Q: The target is the acetolactate synthase small subunit from Candidatus Roizmanbacteria, or possibly one domain of it: MGVGTESVFKNKFMKKIHTITVISENKPGVLYRIADLFLRRKINVEELHVGKTKNPNISLFTIKIEDHEDVIGKVVKQINKIIEVYEVKYE

The starting binder is a nanobody: QVQLQESGGGLVQAGGSLRLSCAASERIYNFERMGWFRQAPGREREFLAQISWILGKTYYAESVKDRTTISRDNAKNTVYLEMNNLNADDTGIYFCAAGPFSRRRFSNDFDYWGQGTQVTVSS

Predicted starting complex, target first:
């Protein structure tokens, strides 16, 4: 158990559940491109929810995965590069 | 029709802080982000900070990011700007803005604007 030094040694030594939230255009193929990123990294998605926001042209994805934080950080950067994605955040 | 109202401007001493708020008077159609700009006399409007409505993700202009904080209170449809360690170059009119999601953060990418509040930094 990392105690008191997790921020110094990269808290990425432990797997934990992370929630990734994505705001994108509501267009065909966005879900596939996001899912493909997880497949290519062999990451199992624990939960996925997607739907429109109050703006019907905008989709909100909520994705839960269990992995090391550094892996999550890399995936989030890749999601952010998708042309239809406006914002991505994880916690 | 103006739906954004800035407050908290005025005279501030160099080295001091500004704390501005912007309240939306009613729900803004297509409101997906809010941000702050400023304009010094004779200069173009400058992006300072933005916060997204759904995710709360913040973005800052590189020139001010080390001394600036944007935050929000979604229940009040209000965003706040705090900027510390002010100097004379921070003098200008500070504008609140709102608009749809976009990867761009220029003034013409925001649809709604407040009238602005003057901030004057003195020595």
């Amino acid at each position: 158990m990392g105690v008191g030094t997790e921020s110094v040694f990269k808290n990425k030594f432990m797997k934990k559940i992370h929630t990734i939230t994505v705001i994108s255009e509501n267009k065909p193929g966005v879900l596939y491109r996001i899912a493909d990123l997880f497949l290519r990294r062999k990451i199992n998605v624990e939960e996925l929810h997607v739907g429109k926001t109050k703006n019907p042209n905008i989709s909100l994805f909520t994705i839960k995965i269990e992995d090391h934080e550094d892996v999550i950080g890399k995936v989030v950067k890749q999601i952010n590069k998708i042309i239809e994605v406006y914002e991505v955040k994880y916690e | 029709q103006v739906q954004l109202q800035e407050s908290g401007g005025g005279l501030v001493q160099a080295g001091g802080s500004l704390r501005l708020s912007c309240a939306a008077s009613e729900r803004i159609y297509n409101f997906e982000r809010m941000g702050w700009f400023r304009q010094a006399p004779g200069r173009e409007r400058e992006f300072l900070a933005q916060i997204s409505w759904i995710l709360g993700k913040t973005y800052y202009a590189e020139s001010v990011k080390d001394r600036t904080t944007i935050s929000r209170d979604n229940a009040k449809n209000t965003v706040y700007l705090e900027m510390n360690n002010l100097n004379a170059d921070d003098t200008g009119i500070y504008f609140c803005a709102a608009g749809p999601f976009s990867r761009r953060r220029f003034s013409n990418d925001f649809d709604y604007w407040g009238q602005g509040t003057q901030v004057t930094v003195s020595s």

Where do they meet?

A: At a mostly strand-and-loop surface of the target, where I23, I58 and Y86 offer hydrophobic packing alongside acidic E25 and E87. The structures and outcomes here are all computed predictions about the interface, not measurements. Numbering is sequential along each chain.

Q: Give me a call on the first trial, I to T at binder position 54: keep, cut, or indifferent?

A: Cut; predicted binding worsens. I54, in CDR2, rests against target I23 and T53, and with threonine the binder has no reliable pose. A small polar side chain probably suits this patch poorly.

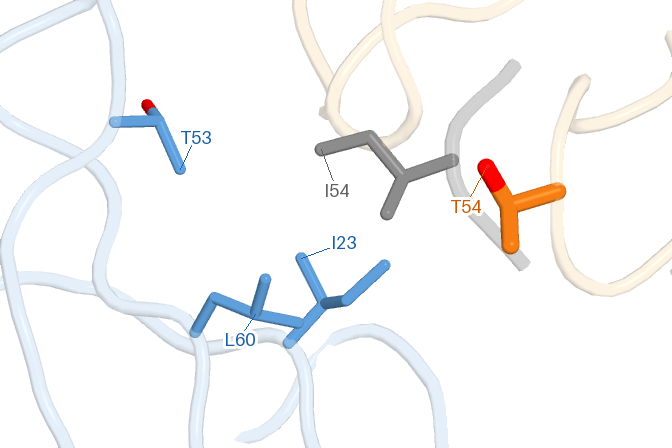
I to T at position 54, with the old side chain gray, the new one orange, and target I23, T53 and L60 blue. Here and below, any dashes link polar atoms that lie close in one sampled model; a bond that most other predictions lack is treated as absent in the text.

Q: I'm thinking about S to H at position 52 with K to L at 57. Worth it?

A: Probably not; binding is predicted to fall. In CDR2, S52 hydrogen-bonds to target E87, and K57 to the backbone of target V88. Leucine's side chain cannot hydrogen-bond, but the new pose is uncertain and neither replacement can be blamed alone.

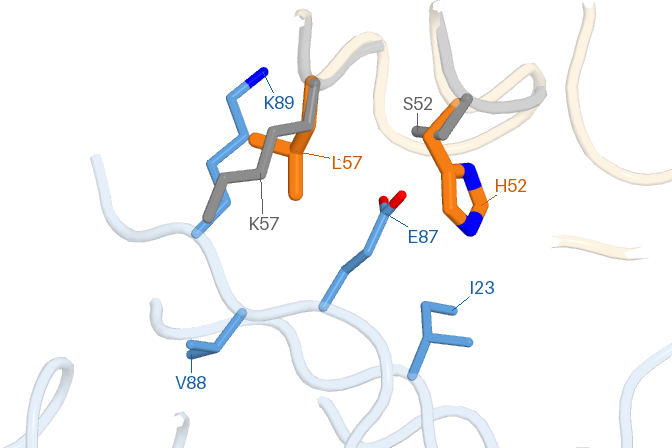
S to H at 52 and K to L at 57, overlaid on the earlier pose beside target E87 and V88.

Q: Should G to R at position 99 be considered a gain-of-binding variant?

A: Yes, it gains predicted binding and becomes the best design so far. Neither residue at this CDR3 position steadily touches the target, so the effect seems indirect. The pose shifts: binder Y29 meets target N55, and binder R103 forms a salt bridge with target E25. Binder E32 loses its hydrogen bond to N55, and binder F101 leaves target I23 and E87.

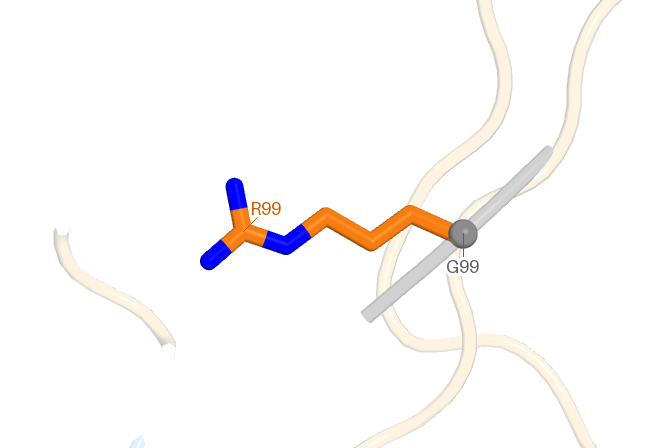
G to R at 99, with the old binder overlaid on the new pose and no target residue near enough to draw.

Q: Should I prioritize I to F at position 54?

A: No particular reason; predicted binding is about the same, so isoleucine stays. The ring keeps contact with target I23 and adds T53, without evident benefit.

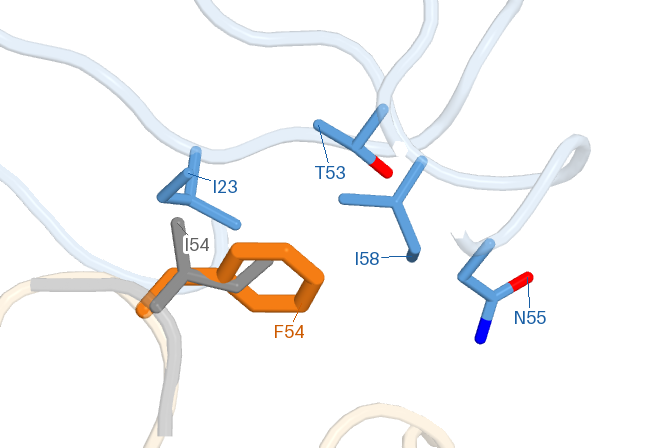
I to F at 54, beside target I23 and T53.

Q: Keep or cut L to G at position 55?

A: Cut; modelled binding worsens sharply. This CDR2 leucine lies across target T21, I23, E87, V88 and K89. Glycine removes the whole side chain and no dependable pose emerges, suggesting that leucine is an anchor.

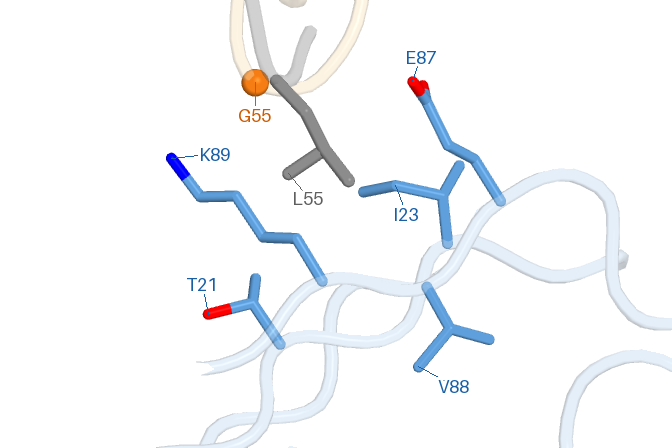
L to G at 55, overlaid on the earlier pose beside target T21, I23 and K89.

Q: Is K to Q at position 57 worth it?

A: Probably, yes. A gain is predicted, and it carries forward. Lysine only leans on target E87 in this pose, whereas glutamine hydrogen-bonds to it and touches target K89. A neutral amide may fit better between those opposite charges.

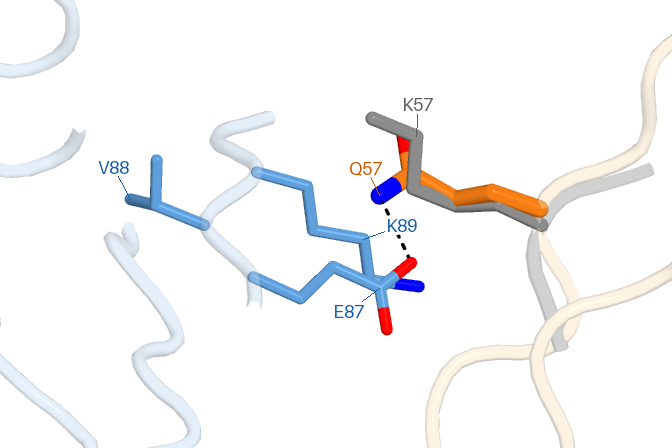
K to Q at 57, beside target E87, V88 and K89.

Q: Does I to V at position 54 count as a gain?

A: No, it is predicted to be neutral, so isoleucine stays. Valine is smaller but still hydrophobic and still reaches target I23, while binder W53 picks up target T53.

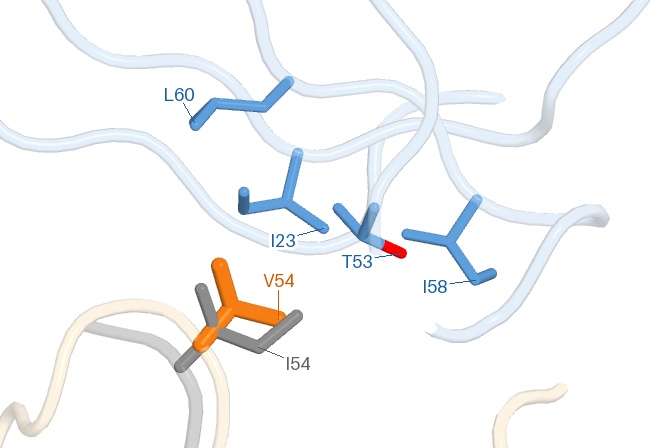
I to V at 54, beside target I23 and T53.

Q: Should I prioritize E to F at position 32 with Q to H at 57?

A: No, deprioritize it; expected binding falls. In CDR1, F32 packs against target Y86, which E32 only grazes. However, H57 loses the hydrogen bond to target E87 and the contact with K89, and binder R103 loses target E25 and I83. The two replacements' effects cannot be separated.

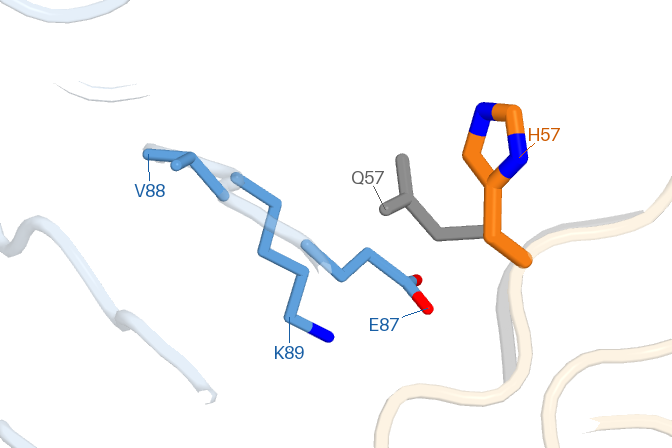
Q to H at 57, beside target E87, V88 and K89.

Q: What's your call on Q to I at position 57?

A: Cut; predicted binding worsens. Isoleucine touches target E87 but cannot hydrogen-bond to it, and the contact with target K89 disappears. That supports a role for glutamine's amide.

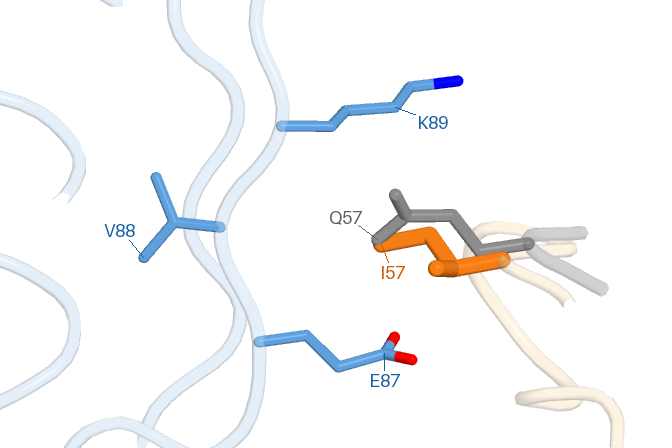
Q to I at 57, beside target E87, V88 and K89.

Q: Would F to L at position 101 be worthwhile?

A: Probably not; binding is predicted to fall steeply. F101, in CDR3, sits against target I58 and Y86, while the leucine variant cannot be placed confidently. Hydrophobicity alone seems insufficient here.

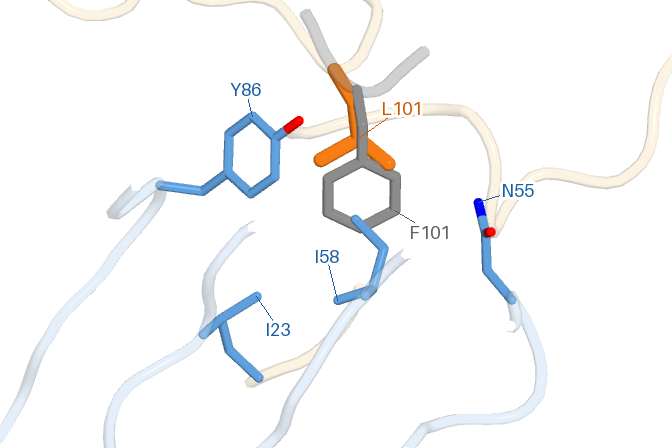
F to L at 101, beside target I58 and Y86.

Q: Is Y to K at position 29 with I to S at 54 a gain-of-binding variant?

A: No, the predicted loss is large. Y29, in CDR1, contacts target K54 and N55, and binder I54 covers target I23. The variant has no reliable pose. Serine may repeat threonine's problem, but this trial does not isolate it.

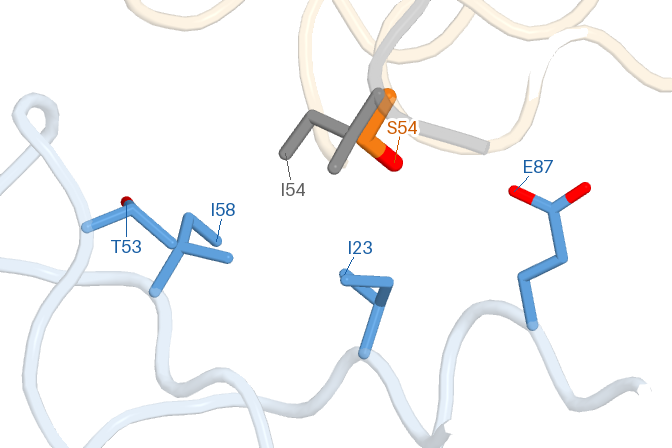
I to S at 54, overlaid on the earlier pose beside target I23 and T53.

Q: Does S to Y at position 52 deserve priority?

A: No; computed binding falls. Serine's hydrogen bond to target E87 gives way to simple packing. Tyrosine also has a hydroxyl, but its ring probably holds it in the wrong place.

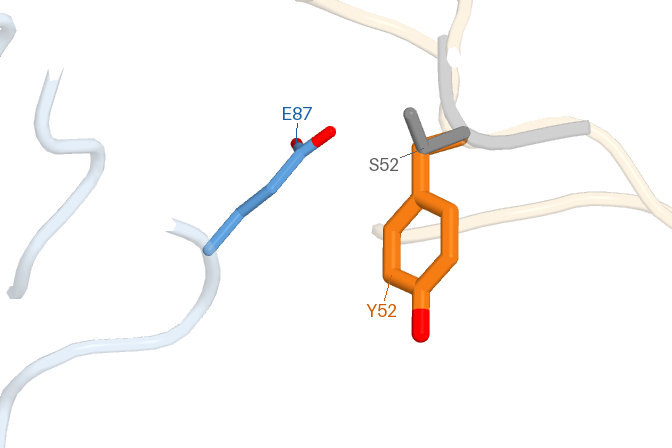
S to Y at 52, beside target E87.

Q: L to W at position 55: keep, cut, or indifferent?

A: Cut; predicted binding is far worse. Leucine fits against target T21, I23, E87 and K89, with a backbone hydrogen bond to K89. Tryptophan leaves the pose uncertain, perhaps because it is too bulky.

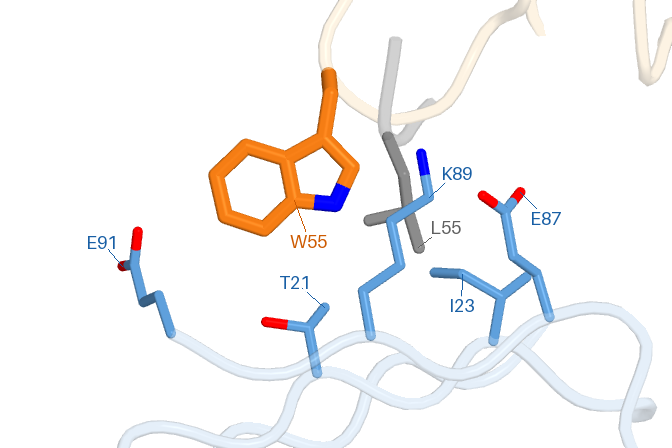
L to W at 55, beside target T21, I23, E87 and K89.

Q: I'm considering Y to P at position 29. Worth it?

A: Not for binding; little change is expected, so tyrosine stays. Proline only brushes target K54 and N55, giving up packing and a backbone hydrogen bond. Binder F101 regains target I23, which may compensate.

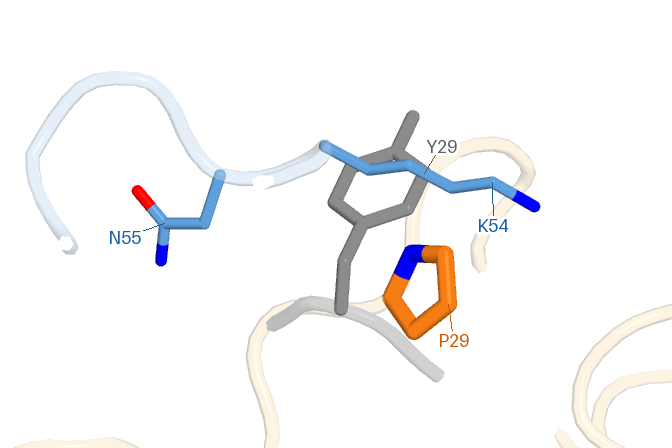
Y to P at 29, beside target K54 and N55.

Q: Should N to H at position 30 with F to W at 101 count as a gain?

A: No, it loses predicted binding. Either residue at CDR1 position 30 scarcely reaches target N55. Binder W101 keeps target I58 and Y86 and adds I23, so the contacts do not explain the loss.

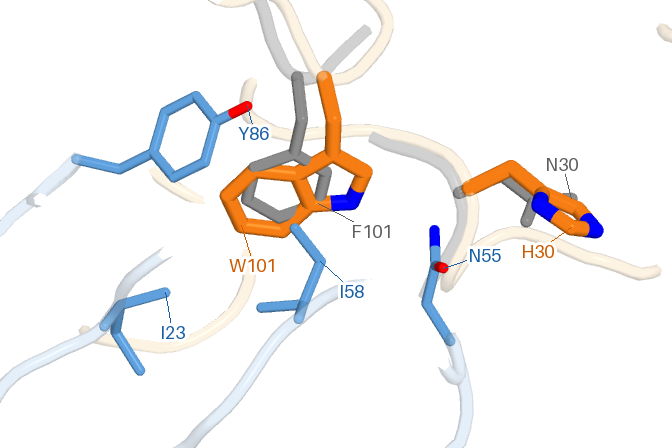
N to H at 30 and F to W at 101, beside target I23, N55, I58 and Y86.

Q: Should I prioritize E to H at position 32?

A: Yes; predicted binding rises greatly, making this the best design so far. Where glutamate only skims target Y86, histidine packs against it and hydrogen-bonds to target E87. Removing a negative charge near E87 may also help.

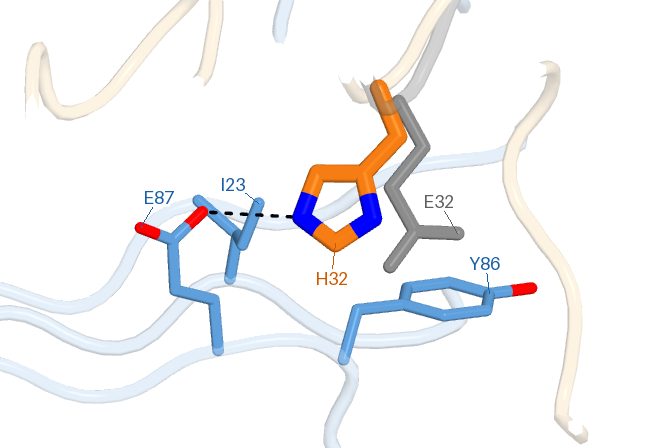
E to H at 32, beside target I23, Y86 and E87.

Q: Give me a call on W to I at position 53 with I to F at 54.

A: Keep both; predicted binding improves. Neither residue at CDR2 position 53 holds a steady target contact, and F54 meets target I23 and T53, as isoleucine does here. Binder R27 gains a hydrogen bond to the backbone of target K54. F54 alone is neutral in an earlier design, so the gain could reflect I53, the pairing or the changed background.

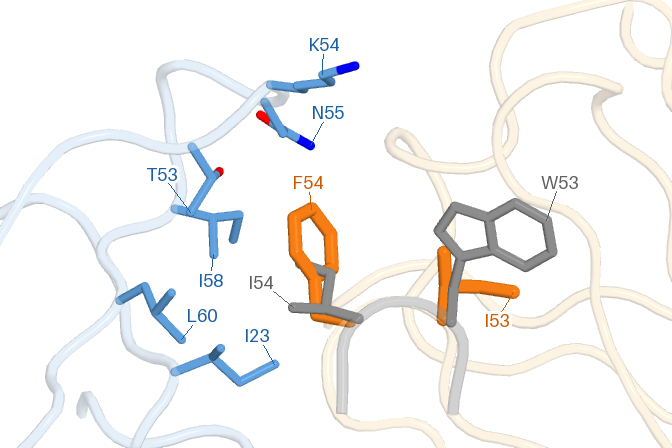
W to I at 53 and I to F at 54, beside target I23, T53 and K54.

Q: Which design comes out best overall?

A: This one, predicted to bind far better than the start: QVQLQESGGGLVQAGGSLRLSCAASERIYNFHRMGWFRQAPGREREFLAQISIFLGQTYYAESVKDRTTISRDNAKNTVYLEMNNLNADDTGIYFCAARPFSRRRFSNDFDYWGQGTQVTVSS

It carries H32, I53, F54, Q57 and R99, and its interface is modelled with confidence.

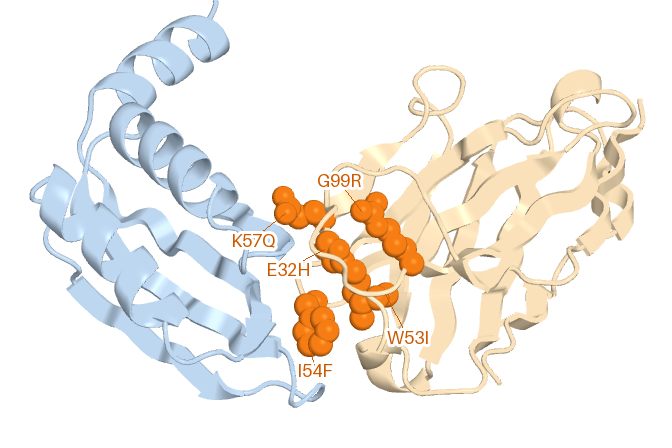
The whole final complex, with the target pale blue, the binder pale orange and the changed side chains as orange spheres.

Q: So what does this target want from a binder?

A: The predictions favor polar partners around target E87: the binder's H32, small S52 and neutral Q57 make hydrogen bonds, and R33 makes a salt bridge. They also favor well-fitted hydrophobic side chains over target I23, I58 and Y86: leucine at binder position 55, phenylalanine at 101, and isoleucine, valine or phenylalanine at the more tolerant 54. Binder R103 pairs with target E25, binder R105 hydrogen-bonds to target N80 and V85, and binder R99 appears to help indirectly.

They disfavor small polar residues at binder position 54, bulky ones at 52, hydrophobic ones at 57, drastic size changes at 55, and losing the aromatic ring at 101.